# Antibody swaps against a cyclophilin TM1367-like domain

A tryptophan on a strand, with a second tryptophan and a tyrosine nearby, distinguished this site on the cyclophilin TM1367-like domain-containing protein of a Gammaproteobacteria bacterium. The binder was an antibody Fv. All structures and binding effects here were computed, and none was measured.

Target sequence: MKTLILKIGPISLVAELLDTPTAKEILKHVPFTSSVNTWGDEVYFDTPINVSKETNAKDIVEAGELAFWVEGSCIAIGFGPTPISQGNEIRLAAKTNIWGQSLTDVKLLSKAKDGDPVSVEIYDDSVHSD

Starting Fv: VH: EVQLVESGGGLVQPGGSLRLSCAASGFTISSYSMHWVRQAPGKGLEWVGALKTAGQTFYNSNLKSRFTISRDTSKNTVYLQMNSLRAEDTAVYYCARQFGSDGYMAFDYWGQGTLVTVSS VL: DIQMTQSPSSLSASVGDRVTITCRASESIVLFLSWYQQKPGKAPKLLIYNANTLQSGVPSRFSGSGSGTDFTLTISSLQPEDFATYYCKQSYSNLSTFGQGTKVEIK

In silico complex, binder last:
């Protein structure tokens, strides 16, 4: 099992990969760096990854789900309402591929600011596999 | 304050090459996606291409074989390499920063532009 | 590629008029549309992003609306400094595209 560490400004998220084409493609490009963008209670950042939209792509996500916005080649992480949300839903701007699950509380991302550095790296999961 | 200053424009013959520079101050270019936009005399704006923060580049479909965007983070400068130039490439070339605060891929700062004239 | 079509290409108006400019995308861009103002000899200036959010320092007489494929820029009471060319731009995909522009001229 592979896990990633997403260092997003002052926050580190440990992410577990799902078994999806998007997750496999992300793993091929790790490590990489990027920069934070925010949109309401959403952080997103550019990636070097190109994939096709998956048939189960969705725009309303659950907290902890890690999304990929195909048309922008961005990883997106919603942690609360965005400018287009109704009520307390986490609504992203487009249907996204869900590729992972954060093991770290994503509400910590409220501390990330536009322009903060991002790094995506393999987290050695050998300690956690047992 | 944020500033973008383009340079390197001038007169060049068809088939020639030219490298434009966009020097940035007031921010670190590797933290923002940087774009080139051109405007032929009396015409509208045309997006040329982008260098995204993760290093990937994207180009206007009609230009991608002839134009290359790169950066030198030590000089805080983004470049546009233009090859096999044609008369229709005559334009003012602007660099622009993709908005980082509450924005969603908008261009909040632009340089003053540099004129490229392709003429025999 | 996503094509952006502005209407009208030009218009004449008087100070105090309500002006509307439309922008249509060839496919849904959700809300990833921005509006720019450009005066002769100057670089463009961002007015509105995310379809309807005013950039800091932009007068409240400017407003944006729409989502999906149809978007509108409105100037509620045209001022002398508003005579310019206006462009929409989509950023839904990595391949941004501009509309062809709308020139607003004094009547």

H: and L: mark the heavy and light chains, numbered sequentially rather than by an antibody scheme. Unprefixed residues belong to the target. Each variant was built on and compared with the template, the best design up to that point.

At the start, CDR-H3 met the aromatic patch of W39, Y44 and W69, CDR-H2 lay by D46, CDR-L1 touched W69 and A93, and CDR-L3 reached E71–S73.

## 1. H:S33D + H:Q56Y

H:S33D + H:Q56Y was likely a large improvement and became the template. In CDR-H2, glutamine had touched only P48, whereas tyrosine covered D46, T47 and P48 and hydrogen-bonded to the T33 backbone. In CDR-H1, aspartate traded a hydrogen bond to D46 for a like-charge approach. Tyrosine seemed the likelier benefit, but it was not isolated, and the pose also shifted, losing contacts with S35.

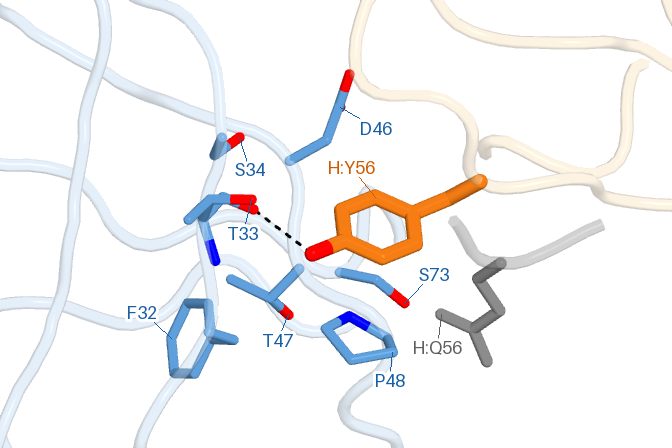
H:Q56Y near T33, D46, T47 and P48, with the old side chain gray, the new one orange and target residues blue. Each close-up shows one of several predicted models, with close polar atoms joined by dashes; some don't hold up in repeat predictions, and the text doesn't count them.

## 2. L:Y92F

Predicted binding after L:Y92F was stronger, and the swap was kept. Both rings packed against W69, E71 and A94 from CDR-L3, so contacts did not explain the gain. Tyrosine's initial hydrogen bond to E71 was already absent from the template, perhaps leaving a hydroxyl that was costly to bury.

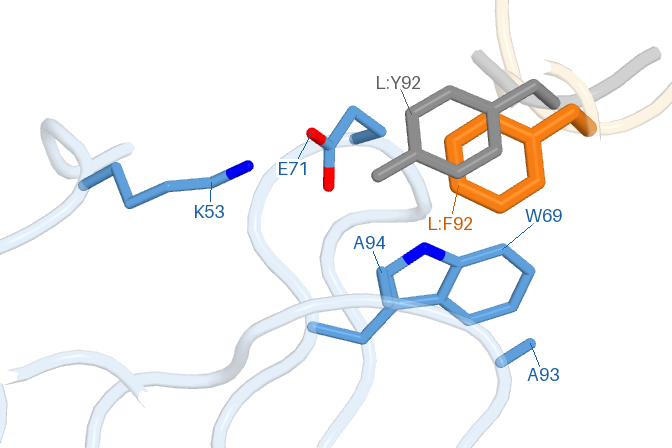
L:Y92F with W69, E71 and A94.

## 3. H:F58L + L:L31P + L:F32L

In the model, H:F58L + L:L31P + L:F32L made the binder much less sticky. Leucines only grazed what the rings had covered: S73 for H:F58, and W39 and A93 for L:F32. Proline lost a faint CDR-L1 contact with I84, and L:F92 left W69. Thinner packing plausibly outweighed new contacts elsewhere.

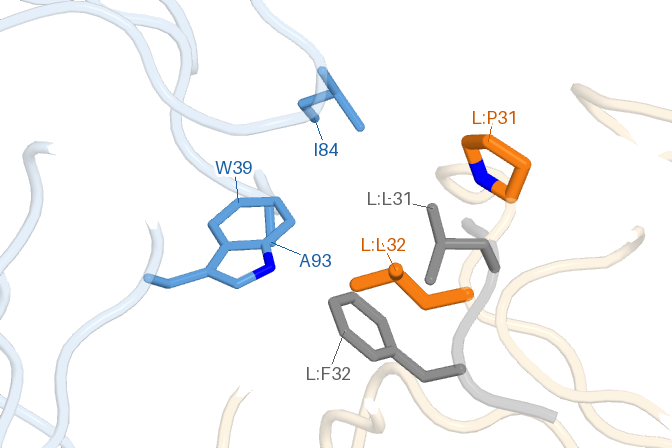
L:F32L and L:L31P with W39, I84 and A93.

## 4. H:Y56W + H:G103F

H:Y56W + H:G103F was likely a major setback. Tryptophan still covered D46–P48 but lacked tyrosine's hydrogen bond to T33. In CDR-H3, phenylalanine packed against W39, Y44 and W69, where glycine had made little contact. The missing bond or a poor fit of either bulky ring could have been responsible.

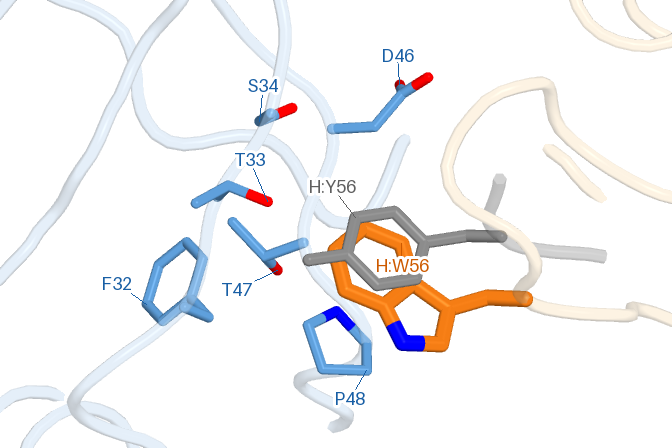
H:Y56W with T33, D46, T47 and P48.

## 5. H:A54Q + H:Y56L + L:N94Q

Computed binding after H:A54Q + H:Y56L + L:N94Q was far weaker. Both glutamines gained hydrogen bonds to D46, but H:K52 lost its packing there, and L:Q94 gave up asparagine's bond to S73. Leucine kept the D46–P48 contacts without bonding to T33, again suggesting a role for the tyrosine hydroxyl.

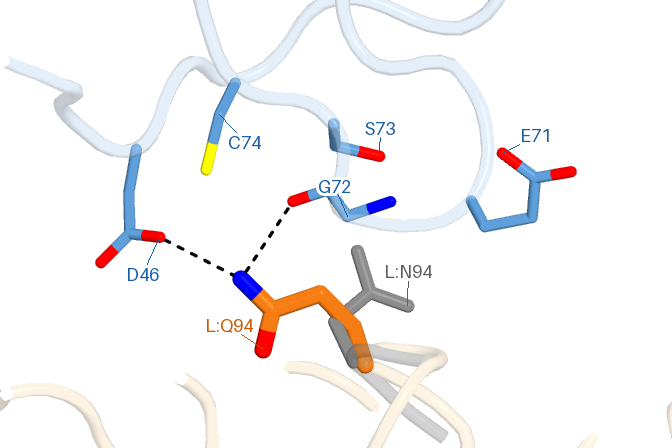
L:N94Q with D46, E71, G72 and S73.

## 6. L:V30L

L:V30L left the modelled binder less sticky. Valine in CDR-L1 had brushed I84 and A93, while leucine settled against A93 alone. The contacts offered no clear reason, though the longer side chain may have fitted awkwardly.

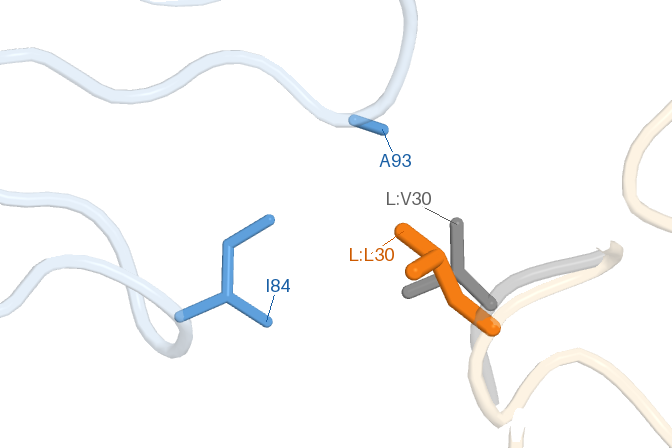
L:V30L with I84 and A93.

## 7. H:K52G + H:D102S + L:F92L

H:K52G + H:D102S + L:F92L was likely a severe setback. The complex could not be placed reliably, so its new contacts were unknown. The swaps removed a lysine against acidic D46, an aspartate skimming W39 and D114, and the ring against W69, E71 and A94. None could be blamed alone.

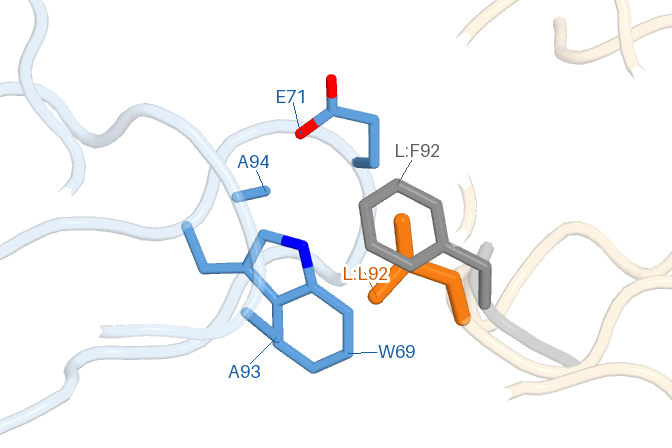
L:F92L with W69, E71, A93 and A94.

## 8. H:G103L + H:Y104N + H:M105R

Binding after H:G103L + H:Y104N + H:M105R was predicted to be stronger, and all three CDR-H3 swaps entered the template. Leucine reached W39, Y44, W69 and A93, plausibly covering hydrophobic surface that glycine had left open. Arginine lay against W69, which methionine had only grazed, and L:F32 also gained contact with W69. Neither residue at H:104 touched the target steadily.

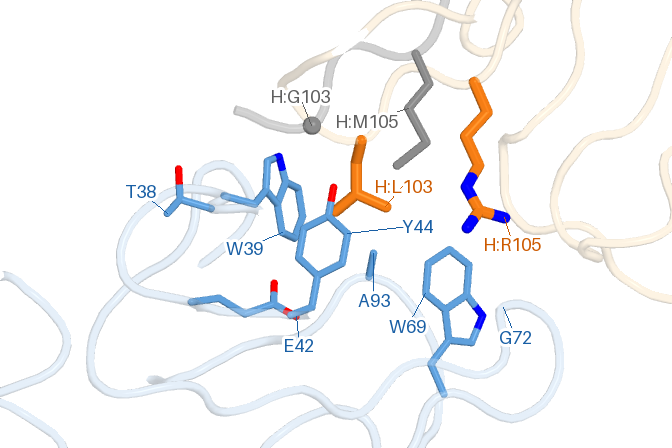
H:G103L and H:M105R with W39, Y44, W69 and A93.

## 9. L:L31F + L:S91G + L:S96H

L:L31F + L:S91G + L:S96H made the binder stickier in the prediction and was carried forward. Phenylalanine packed against W39 and A93, where leucine had no lasting contact. The two CDR-L3 positions stayed off the target before and after. The added ring was the simplest explanation, though indirect effects on loop shape remained possible.

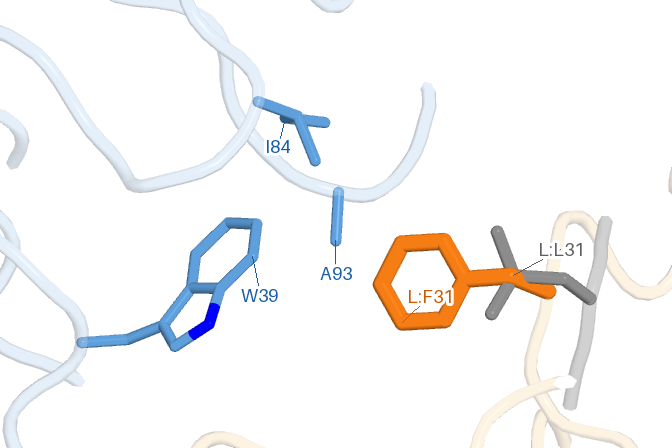
L:L31F with W39, I84 and A93.

## 10. L:F31L + L:S93W + L:N94Y

L:F31L + L:S93W + L:N94Y was likely a setback. Returning to leucine removed the packing on W39 and A93. Tryptophan pressed against E71, which serine had only brushed. Tyrosine kept the backbone bond to E71 but exchanged its G72 contacts for S73 packing and a hydrogen bond to N50. These additions apparently did not make up for the lost ring.

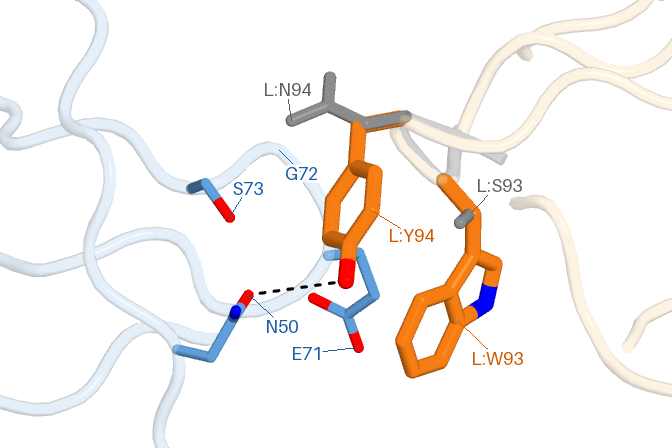
L:N94Y and L:S93W with N50, E71, G72 and S73.

## 11. H:F58N + H:R105K

Predicted binding after H:F58N + H:R105K was about the same, so the template stood. Lysine lay against W69 as arginine had. Asparagine lost the ring's contact with S73, while L:N94 gained a hydrogen bond to that serine, possibly compensating.

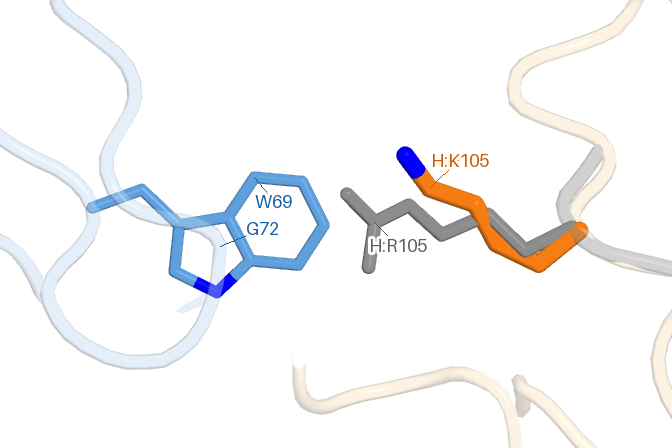
H:R105K with W69 and G72.

## 12. L:F32V + L:S93N

L:F32V + L:S93N reduced the binder's modelled stickiness. Valine did not hold the contacts that phenylalanine had made with W69 and A93. Asparagine packed more closely than serine on E71, and L:E27 no longer approached that like charge, yet the lost ring seemed to matter more.

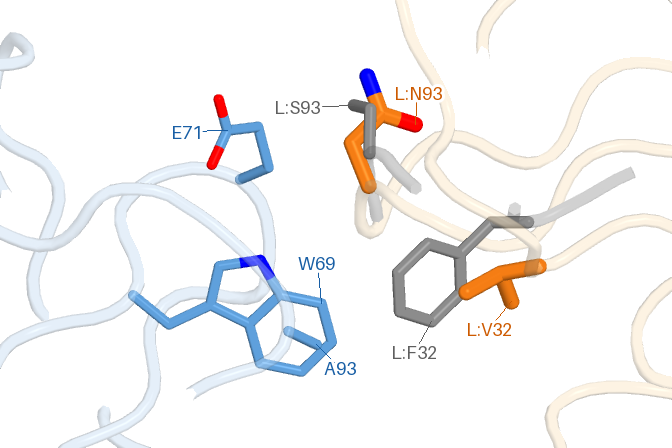
L:F32V and L:S93N with W69, E71 and A93.

## 13. L:F32A

L:F32A was likely a step backward. Alanine lost W69 and A93, and neighboring L:F31 came away from W39 and A93. H:L103 gained A93 but left Y44. This lone swap suggested that L:F32 both covered the target and supported the packing around it.

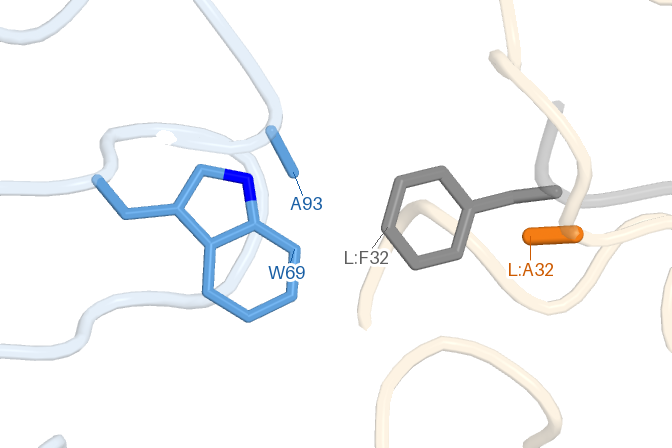
L:F32A with W69 and A93.

## 14. H:D102E + H:L103V + L:F31L

Binding after H:D102E + H:L103V + L:F31L was computed to be weaker. Valine kept W39 and Y44 but fell short of W69, and L:L31 again lost W39 and A93. Glutamate, like aspartate, only skimmed the patch. Reduced hydrophobic coverage was the probable cause.

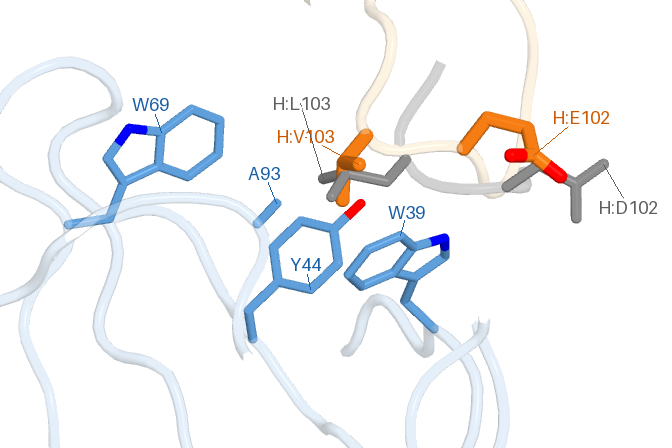
H:L103V and H:D102E with W39, Y44, W69 and A93.

## 15. H:R105M + L:F92M

H:R105M + L:F92M left predicted stickiness essentially unchanged and was not adopted. Both methionines kept contact with W69, and L:M92 retained E71 but lost A94. CDR-H3 gained hydrogen bonds to T38 and D114, which may have masked a cost. Positive charge at H:105 appeared dispensable.

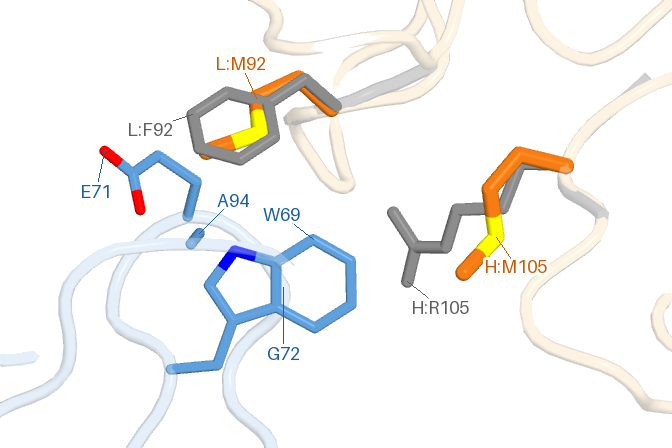
L:F92M and H:R105M with W69, E71 and A94.

## 16. L:V30S

L:V30S was likely a wash, and valine stayed. Serine replaced a faint touch on A93 with a hydrogen bond to its backbone. Such a bond may gain little when both partners must give up water to form it.

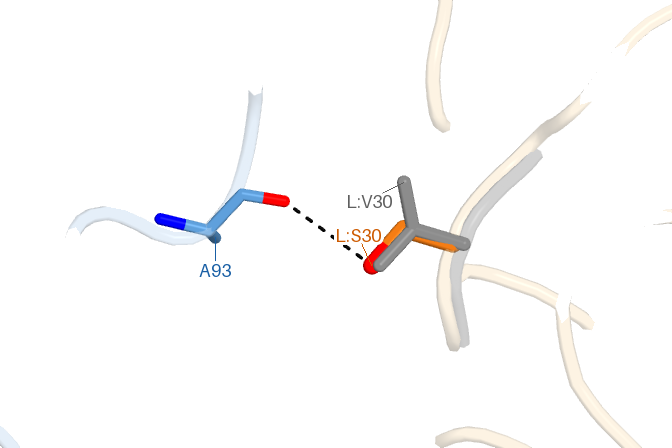
L:V30S beside A93.

## 17. L:N94Y

Predicted binding after L:N94Y was about the same, leaving the template in place. Tyrosine kept the E71 backbone bond and G72 packing, lost the hydrogen bond to G72, and reached N50 and S73. This even trade pointed to L:F31L or L:S93W as the cost in variant 10.

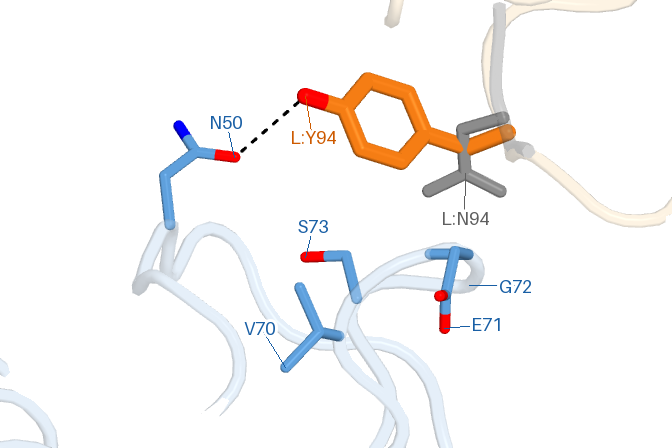
L:N94Y with N50, E71, G72 and S73.

## The resulting design

Variant 9 was the best overall, with a confidently modelled interface and far stronger predicted binding than the start. It combined the swaps of variants 1, 2, 8 and 9.

Final Fv: VH: EVQLVESGGGLVQPGGSLRLSCAASGFTISSYDMHWVRQAPGKGLEWVGALKTAGYTFYNSNLKSRFTISRDTSKNTVYLQMNSLRAEDTAVYYCARQFGSDLNRAFDYWGQGTLVTVSS VL: DIQMTQSPSSLSASVGDRVTITCRASESIVFFLSWYQQKPGKAPKLLIYNANTLQSGVPSRFSGSGSGTDFTLTISSLQPEDFATYYCKQGFSNLHTFGQGTKVEIK

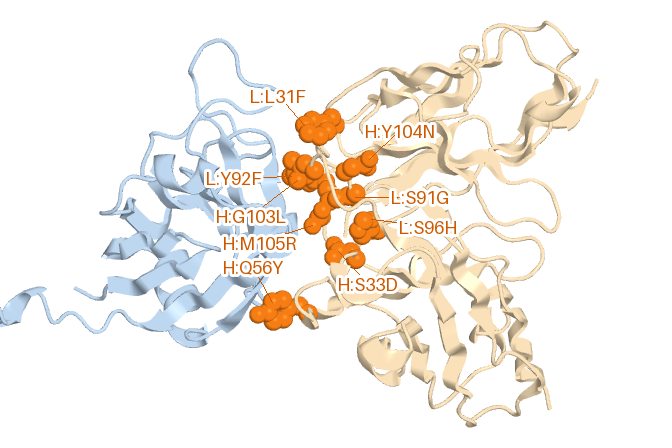
The whole final complex, with the target pale blue, the binder pale orange and side chains that differ from the start as orange spheres.

## What the target wanted

The predictions favored hydrophobic coverage of W39, Y44, W69 and A93, through leucine at H:103 and phenylalanines at L:31, L:32 and L:92. Single swaps supported the choices at L:32 and L:92, while the others rested on combined changes. At H:105, arginine, lysine and methionine all served against W69.

Around D46, the favored arrangement had H:Y56 covering D46–P48 and bonding to the T33 backbone. H:K52 formed a salt bridge with D46, perhaps offsetting nearby H:D33. L:94 held E71 through its backbone and accepted asparagine or tyrosine.

The predictions argued against shrinking L:F32 or putting leucine at L:30. Less directly, they discouraged replacing H:Y56 or shrinking L:F31 and H:L103. Extra hydrogen bonds or bulk at the rim brought no dependable gain.